Student: The target is a helix-turn-helix domain protein from Posidoniimonas corsicana, with this sequence: MQQTTRVLDSCRLPVIHIDTLAEHLRVERRWIINHWLKYDGPAGPCPHWRDGQNTFFHVGDLDEWTHRRCLPENR

The starting binder is a nanobody: QVQLVESGGGSVQAGGSLRLSCAASGVTRPILSMGWFRQAPGKQREFVAAIGFLLGSKYYADSVKGRFTITRDNAKNTMYLQMDSLKPEDTAVYYCNAHILNLPRGFATYWGQGTQVTVSS

Computed backbone of the complex, before any changes:
């Protein structure tokens, strides 16, 4: 457990496509773009990356960003 | 209407354990996260623990890490806080909250009424 190889392990985090996330949230893809990816409040925009026309998230980052955004000091 | 009801508070001696519950009712949109906060008399409300909706990622204040465990039963819309190795410093009113999807604003936050936890020396 003395390992500092965190960078190499990031490739194993669960990943979700924006369309799958939209289905889980019961919103349109455009809603996520406008309210999470273009979020301009204190927590900053939701972490994501693109590969061509596809947008992806690390699920751990979604949980963490949602947690930070919902804290009273970041509203 | 969304309601959050805490239970499980009480008095214990230092070193003891308590298990808090928070039951959510009237929920019609996805819950994004749930959490526990506490407030001692004359102090600011402070974060204790939270659990995320996708992975169930768990977040703890440094002061409770290793002693408190947050869990969730999605089938019952209920969240729990297992509090072990309690200290007098843990004495406070404990509040649960939930952040629930709200289309115009991203989320809406709902709070319970709180449950008292008292830890005696």

Where does it sit on the target?

Tutor: On a mostly helical surface, with hydrophobic residues such as Leu25, Trp31 and Trp36 and a stretch bearing Asp63, Glu64, His67 and Arg69. Numbering runs sequentially along each chain, not by an antibody scheme. None of these binders has been made or assayed; structures and binding effects alike are predictions.

Student: The binder's His99, in CDR3, rests against the target's Cys70. Would His99 to Leu be a step backward?

Tutor: No, the prediction is more like standing still. Leucine keeps Cys70 and adds the target's Thr66, while the binder's Phe107 loses Cys70. Gains and losses may cancel, and the starting sequence remains the working design.

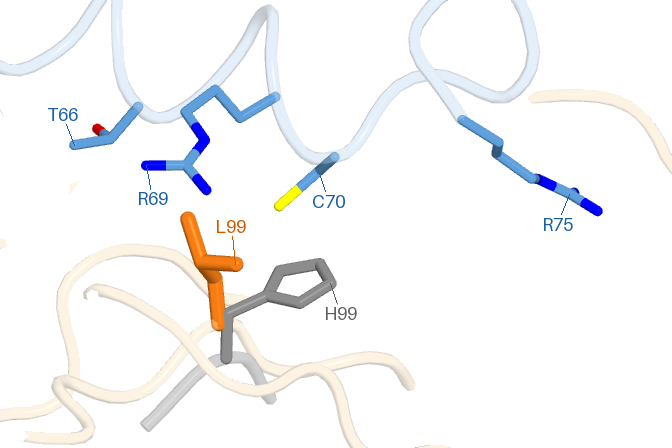
His99 to Leu, with the old side chain in gray, the new one in orange, and target residues including Thr66 and Cys70 in blue. Each close-up shows one of several predicted models, with close polar atoms joined by dashes; the description keeps to bonds found in a majority of the models.

Student: Phe53 in CDR2 hydrogen-bonds through its backbone to the target's Asp63. Is Phe53 to Trp likely to gain or lose affinity?

Tutor: Likely neither; predicted affinity holds. Tryptophan only grazes Asp63, and the backbone bond is gone. The larger ring seems to find nothing useful to rest on, so Phe53 stays.

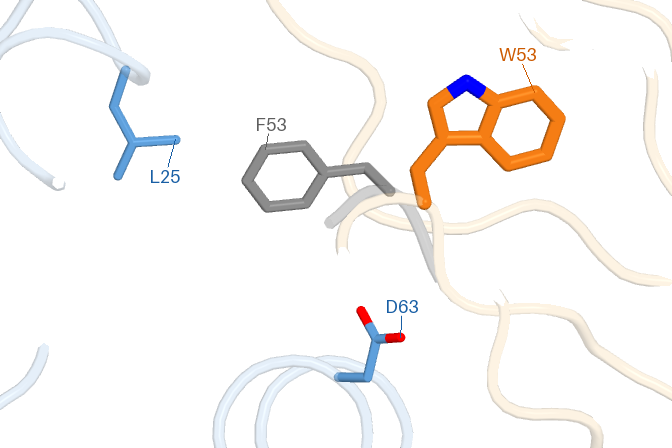
Phe53 to Trp, with the target's Leu25 and Asp63.

Student: Gly106 in CDR3 just brushes the target's Trp31 and Arg69. Is the Gly106 to Asp variant predicted to bind more strongly?

Tutor: Yes, it is predicted to bind far more strongly. Aspartate forms a salt bridge with Arg69 and a hydrogen bond with the target's Trp36. Its carboxylate probably satisfies a positive charge and a donor that glycine leaves unused, outweighing the loss of the binder's Phe53 backbone bond to Asp63. Asp106 enters the working design.

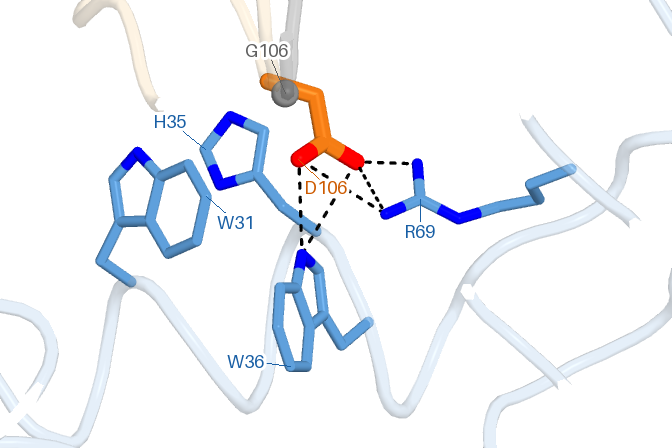
Gly106 to Asp, with the target's Trp31, His35, Trp36 and Arg69.

Student: Ala50 in CDR2 hardly reaches the target's His67. For binding, is Ala50 to Phe an upgrade or a downgrade?

Tutor: A predicted downgrade. The ring does lie against the target's Thr66 and His67, but the binder's Leu32 loses Thr66, and its Tyr59 loses a hydrogen bond to the backbone of the target's Glu64. The bulk may disturb neighbors that are already well placed.

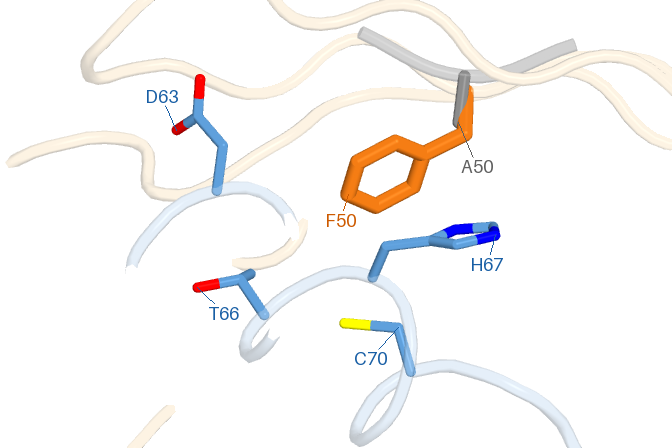
Ala50 to Phe, with the target's Asp63, Thr66, His67 and Cys70.

Student: Leu101 in CDR3 nestles against the target's Leu25 and Trp31. I'm tempted to drop Leu101 to Ser from the panel. Would that mean missing a better binder?

Tutor: No, drop it; predicted binding declines sharply. Serine leaves Trp31 and only skims Leu25. It is probably too short and polar to cover this greasy patch, and a new hydrogen bond from the binder's Arg29 to the Leu25 backbone doesn't compensate.

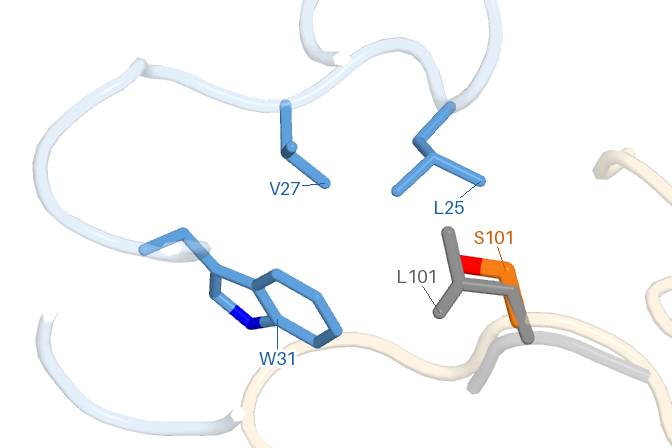
Leu101 to Ser, with the target's Leu25, Val27 and Trp31.

Student: Gly56 in CDR2 offers a backbone hydrogen bond to the target's Asp63. Would Gly56 to Lys be a step backward?

Tutor: Yes, modelled binding worsens. The backbone bond survives and others appear elsewhere, so the contacts don't explain it. Perhaps the loop needs a backbone shape that comes more easily to glycine.

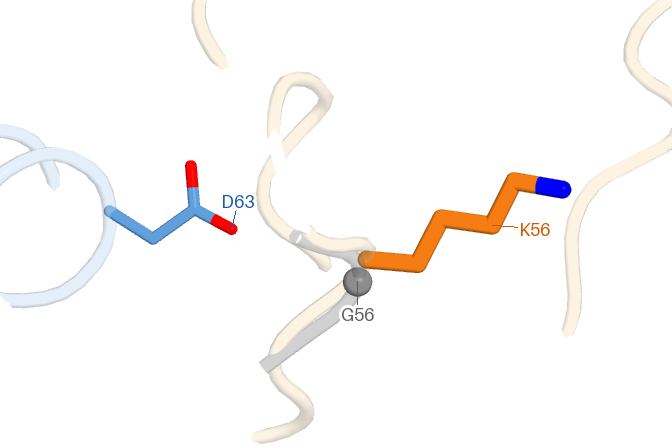
Gly56 to Lys, with the target's Asp63.

Student: Next door, Ser57 sits against the target's Asp63 and hydrogen-bonds to it through both backbone and side chain. Assess whether Ser57 to His is likely to gain or lose affinity.

Tutor: It is expected to lose a great deal. Histidine keeps the backbone bond and touches the target's Gly60 and Asp63, but the side-chain bond disappears. Serine's small hydroxyl seems to meet the carboxylate in a way the ring cannot.

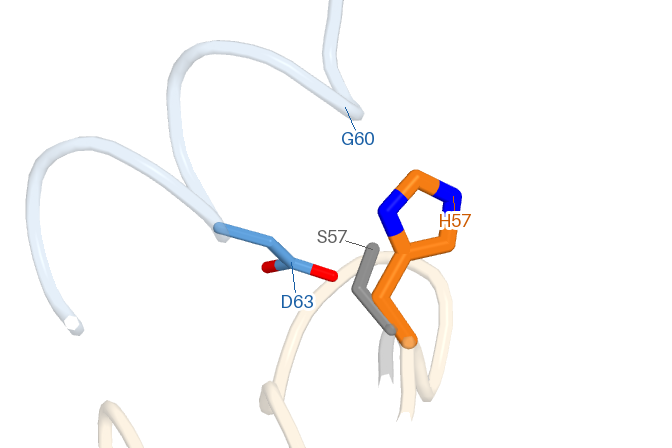
Ser57 to His, with the target's Gly60 and Asp63.

Student: Ser57 to Val replaces that same partner of Asp63. Is this variant predicted to bind more strongly?

Tutor: No, it is computed to bind far more weakly. Valine contacts the target's Arg6 and Asp63 and retains the backbone bond, but its side chain cannot donate a hydrogen bond. Since a compact replacement also suffers, the missing hydroxyl is the likely common cause.

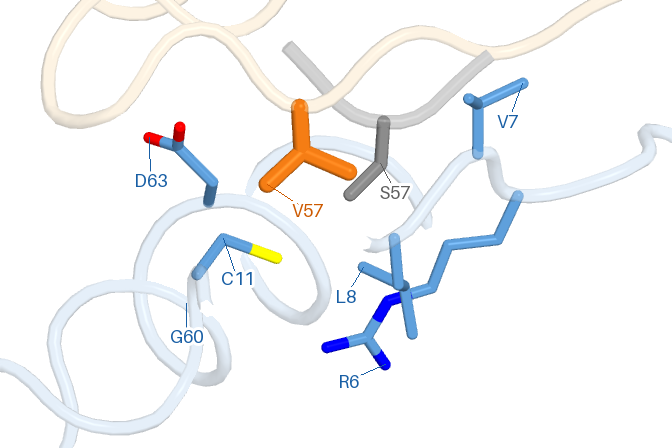
Ser57 to Val, with target residues including Arg6, Gly60 and Asp63.

Student: Tyr59 in CDR2 lies along the target's Glu64 and His67 and hydrogen-bonds to the Glu64 backbone. Is Tyr59 to Glu an upgrade or a downgrade?

Tutor: A large downgrade in the predictions. Those contacts vanish, and the new carboxylate sits close to that of Glu64. The binder shifts on the target, and its framework Phe47 loses His67. Charge repulsion probably compounds the loss of the aromatic ring.

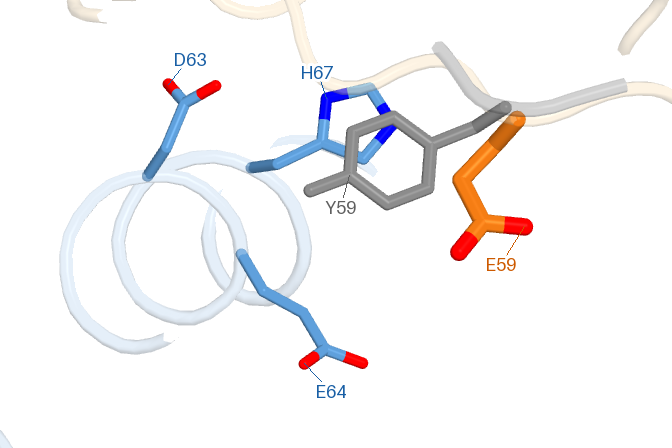
Tyr59 to Glu, with the target's Asp63, Glu64 and His67.

Student: Phe107 in CDR3 leans on the target's Arg69 and Cys70. If I drop Phe107 to Met, would I miss a better binder?

Tutor: Yes, keep it; it is predicted to bind better. Methionine touches the same residues. Elsewhere, the binder's Pro104 gains a backbone hydrogen bond to the target's Trp31, while its Leu32 loses Thr66. That Pro104 bond also appears in variants that fare worse, so the contacts give no clear explanation; a flexible chain may simply settle in more easily. Met107 joins Asp106 in the working design.

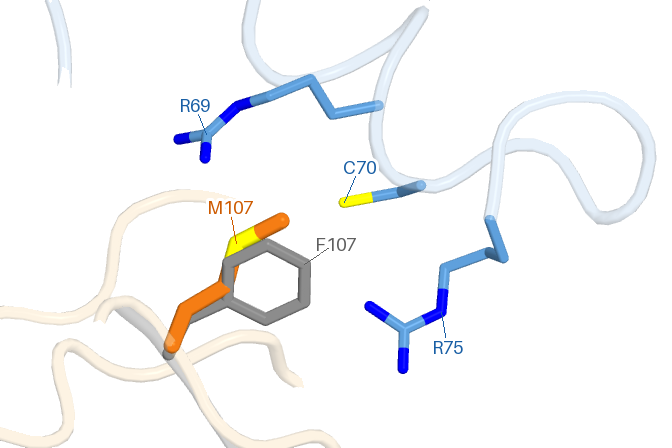
Phe107 to Met, with the target's Arg69, Cys70 and Arg75.

Student: Gly52 in CDR2 has only faint contact with the target's Asp63. Would Gly52 to Asn be a step backward?

Tutor: Yes, predicted binding worsens greatly. Asparagine presses against Asp63 and makes its own hydrogen bond to it, but the binder's Leu54 and Leu55 lose their backbone bonds to that residue. The side chain likely intrudes on the space the loop needs to cradle the carboxylate.

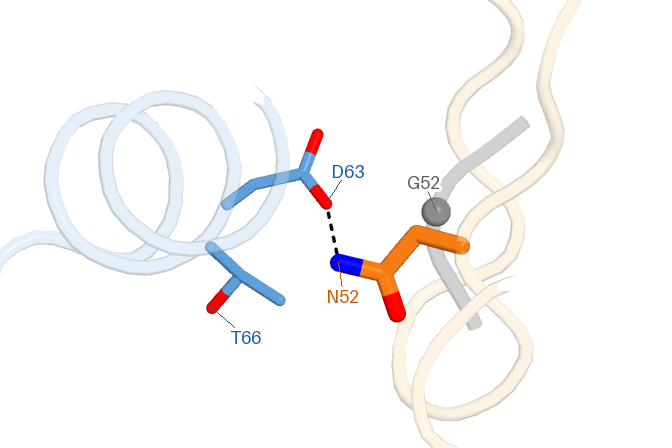
Gly52 to Asn, with the target's Asp63 and Thr66.

Student: Ser33 in CDR1 lightly touches the target's Thr66 and Cys70. Is Ser33 to Thr likely to gain or lose affinity?

Tutor: Likely to lose it, by the predictions. Threonine fits against Thr66, and the binder's Leu32 regains contact there too. These added contacts don't account for the decline, though a branched side chain may be awkward here.

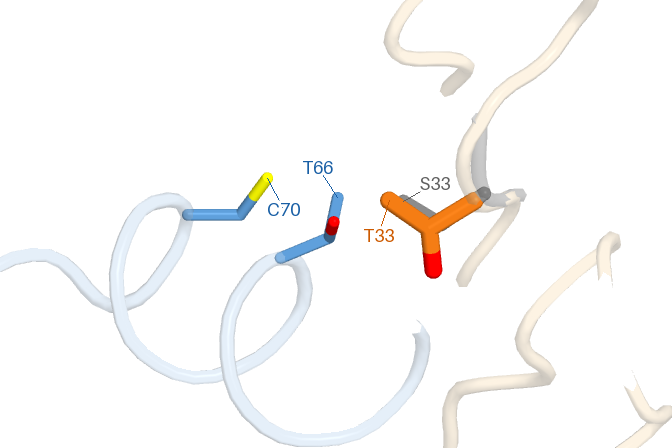
Ser33 to Thr, with the target's Thr66 and Cys70.

Student: With Met107 in place, the binder's Ser57 still bonds to the target's Asp63 through backbone and hydroxyl. Is Ser57 to His predicted to bind more strongly in this setting?

Tutor: No, modelled binding is again far weaker. Histidine now reaches the target's Leu13 as well as Gly60 and Asp63, but only the backbone bond remains. Extra contact apparently cannot replace the hydroxyl's bond.

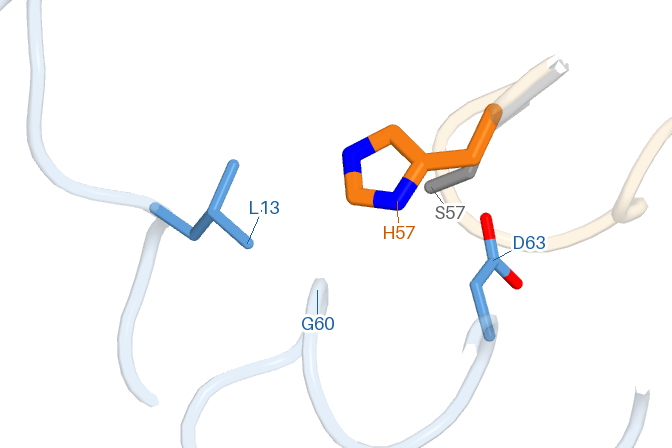
Ser57 to His, with the target's Leu13, Gly60 and Asp63.

Student: Leu54 in CDR2 currently touches the target's His24 and Leu62, with a backbone bond to Asp63. Is Leu54 to Phe an upgrade or a downgrade?

Tutor: A predicted upgrade. Phenylalanine preserves all of that and extends to the target's Leu21, Leu25 and Trp36. The ring probably fills a hydrophobic hollow that leucine only partly occupies, without disturbing the loop around Asp63. Phe54 is carried into the working design.

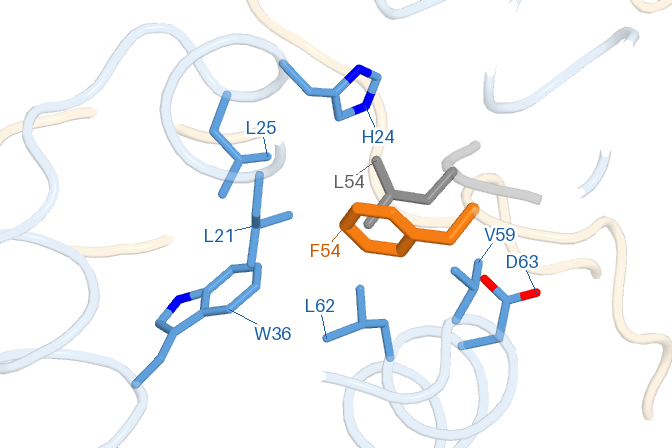
Leu54 to Phe, with target residues including Leu21, His24, Leu25, Trp36 and Leu62.

Student: The binder's Leu101 still covers the target's Leu25 and Trp31. I'm tempted to drop Leu101 to Ala. Would I be passing up a better binder?

Tutor: No, drop it; computed binding declines. Alanine keeps Trp31 but loses Leu25, and the binder's Phe54 loses Leu25 as well. Together with the serine variant, this suggests the patch needs leucine's reach, and being nonpolar is not enough.

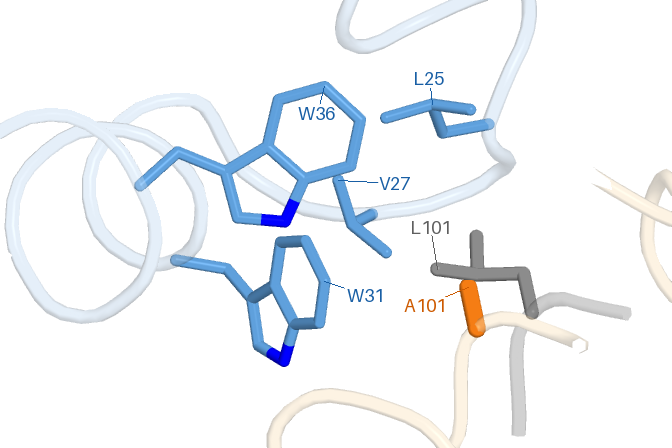
Leu101 to Ala, with the target's Leu25, Val27, Trp31 and Trp36.

Student: Back in CDR1, Ser33 has its glancing contact with the target's Thr66 and Cys70. Would Ser33 to Ile be a step backward?

Tutor: Yes, binding is expected to worsen. Isoleucine meets the target's Thr66, His67 and Leu71, but the binder's Phe47 comes off His67, and its Tyr59 loses the bond to the Glu64 backbone. Threonine and isoleucine both branch near the backbone, so this spot may have too little room for either.

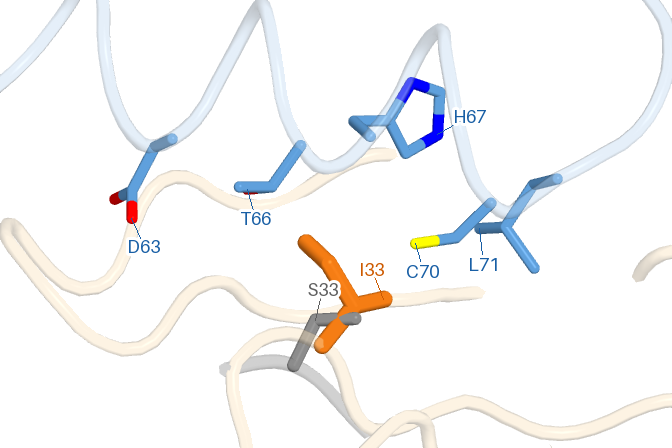
Ser33 to Ile, with target residues including Thr66, His67 and Leu71.

Student: Which design comes out best overall?

Tutor: The one combining Gly106 to Asp, Phe107 to Met and Leu54 to Phe. It is predicted to bind far better than the starting nanobody, and its interface is modelled with confidence.

Its sequence is: QVQLVESGGGSVQAGGSLRLSCAASGVTRPILSMGWFRQAPGKQREFVAAIGFFLGSKYYADSVKGRFTITRDNAKNTMYLQMDSLKPEDTAVYYCNAHILNLPRDMATYWGQGTQVTVSS

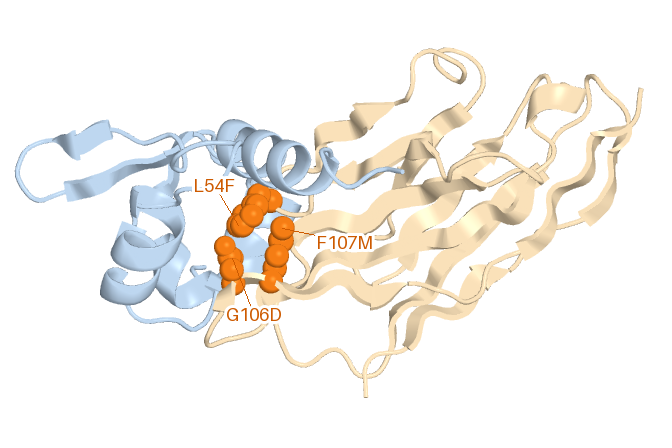
The whole final complex, with the target in pale blue, the binder in pale orange, and the edited side chains Phe54, Asp106 and Met107 as orange spheres.

Student: So what does this target want from a binder?

Tutor: The predictions favor a CDR2 loop that wraps the target's Asp63 in backbone hydrogen bonds, with the hydroxyl of Ser57 joining in and glycine kept at positions 52 and 56. They favor substantial hydrophobic side chains around the target's Leu25, Trp31 and Trp36, namely an aromatic ring at binder position 54 and leucine at 101. Near the target's Arg69, they prefer aspartate at binder position 106 and methionine over phenylalanine at 107, while the binder's Tyr59 suits the target's Glu64 and His67.

They disfavor shrinking the binder's Leu101, removing its Ser57 hydroxyl, placing a negative charge at 59, or adding bulk at 33, 50, 52 or 56. The edits at 53 and 99 make little predicted difference. New contacts seem to help most when they suit the target's local chemistry and leave the surrounding hydrogen bonds largely intact.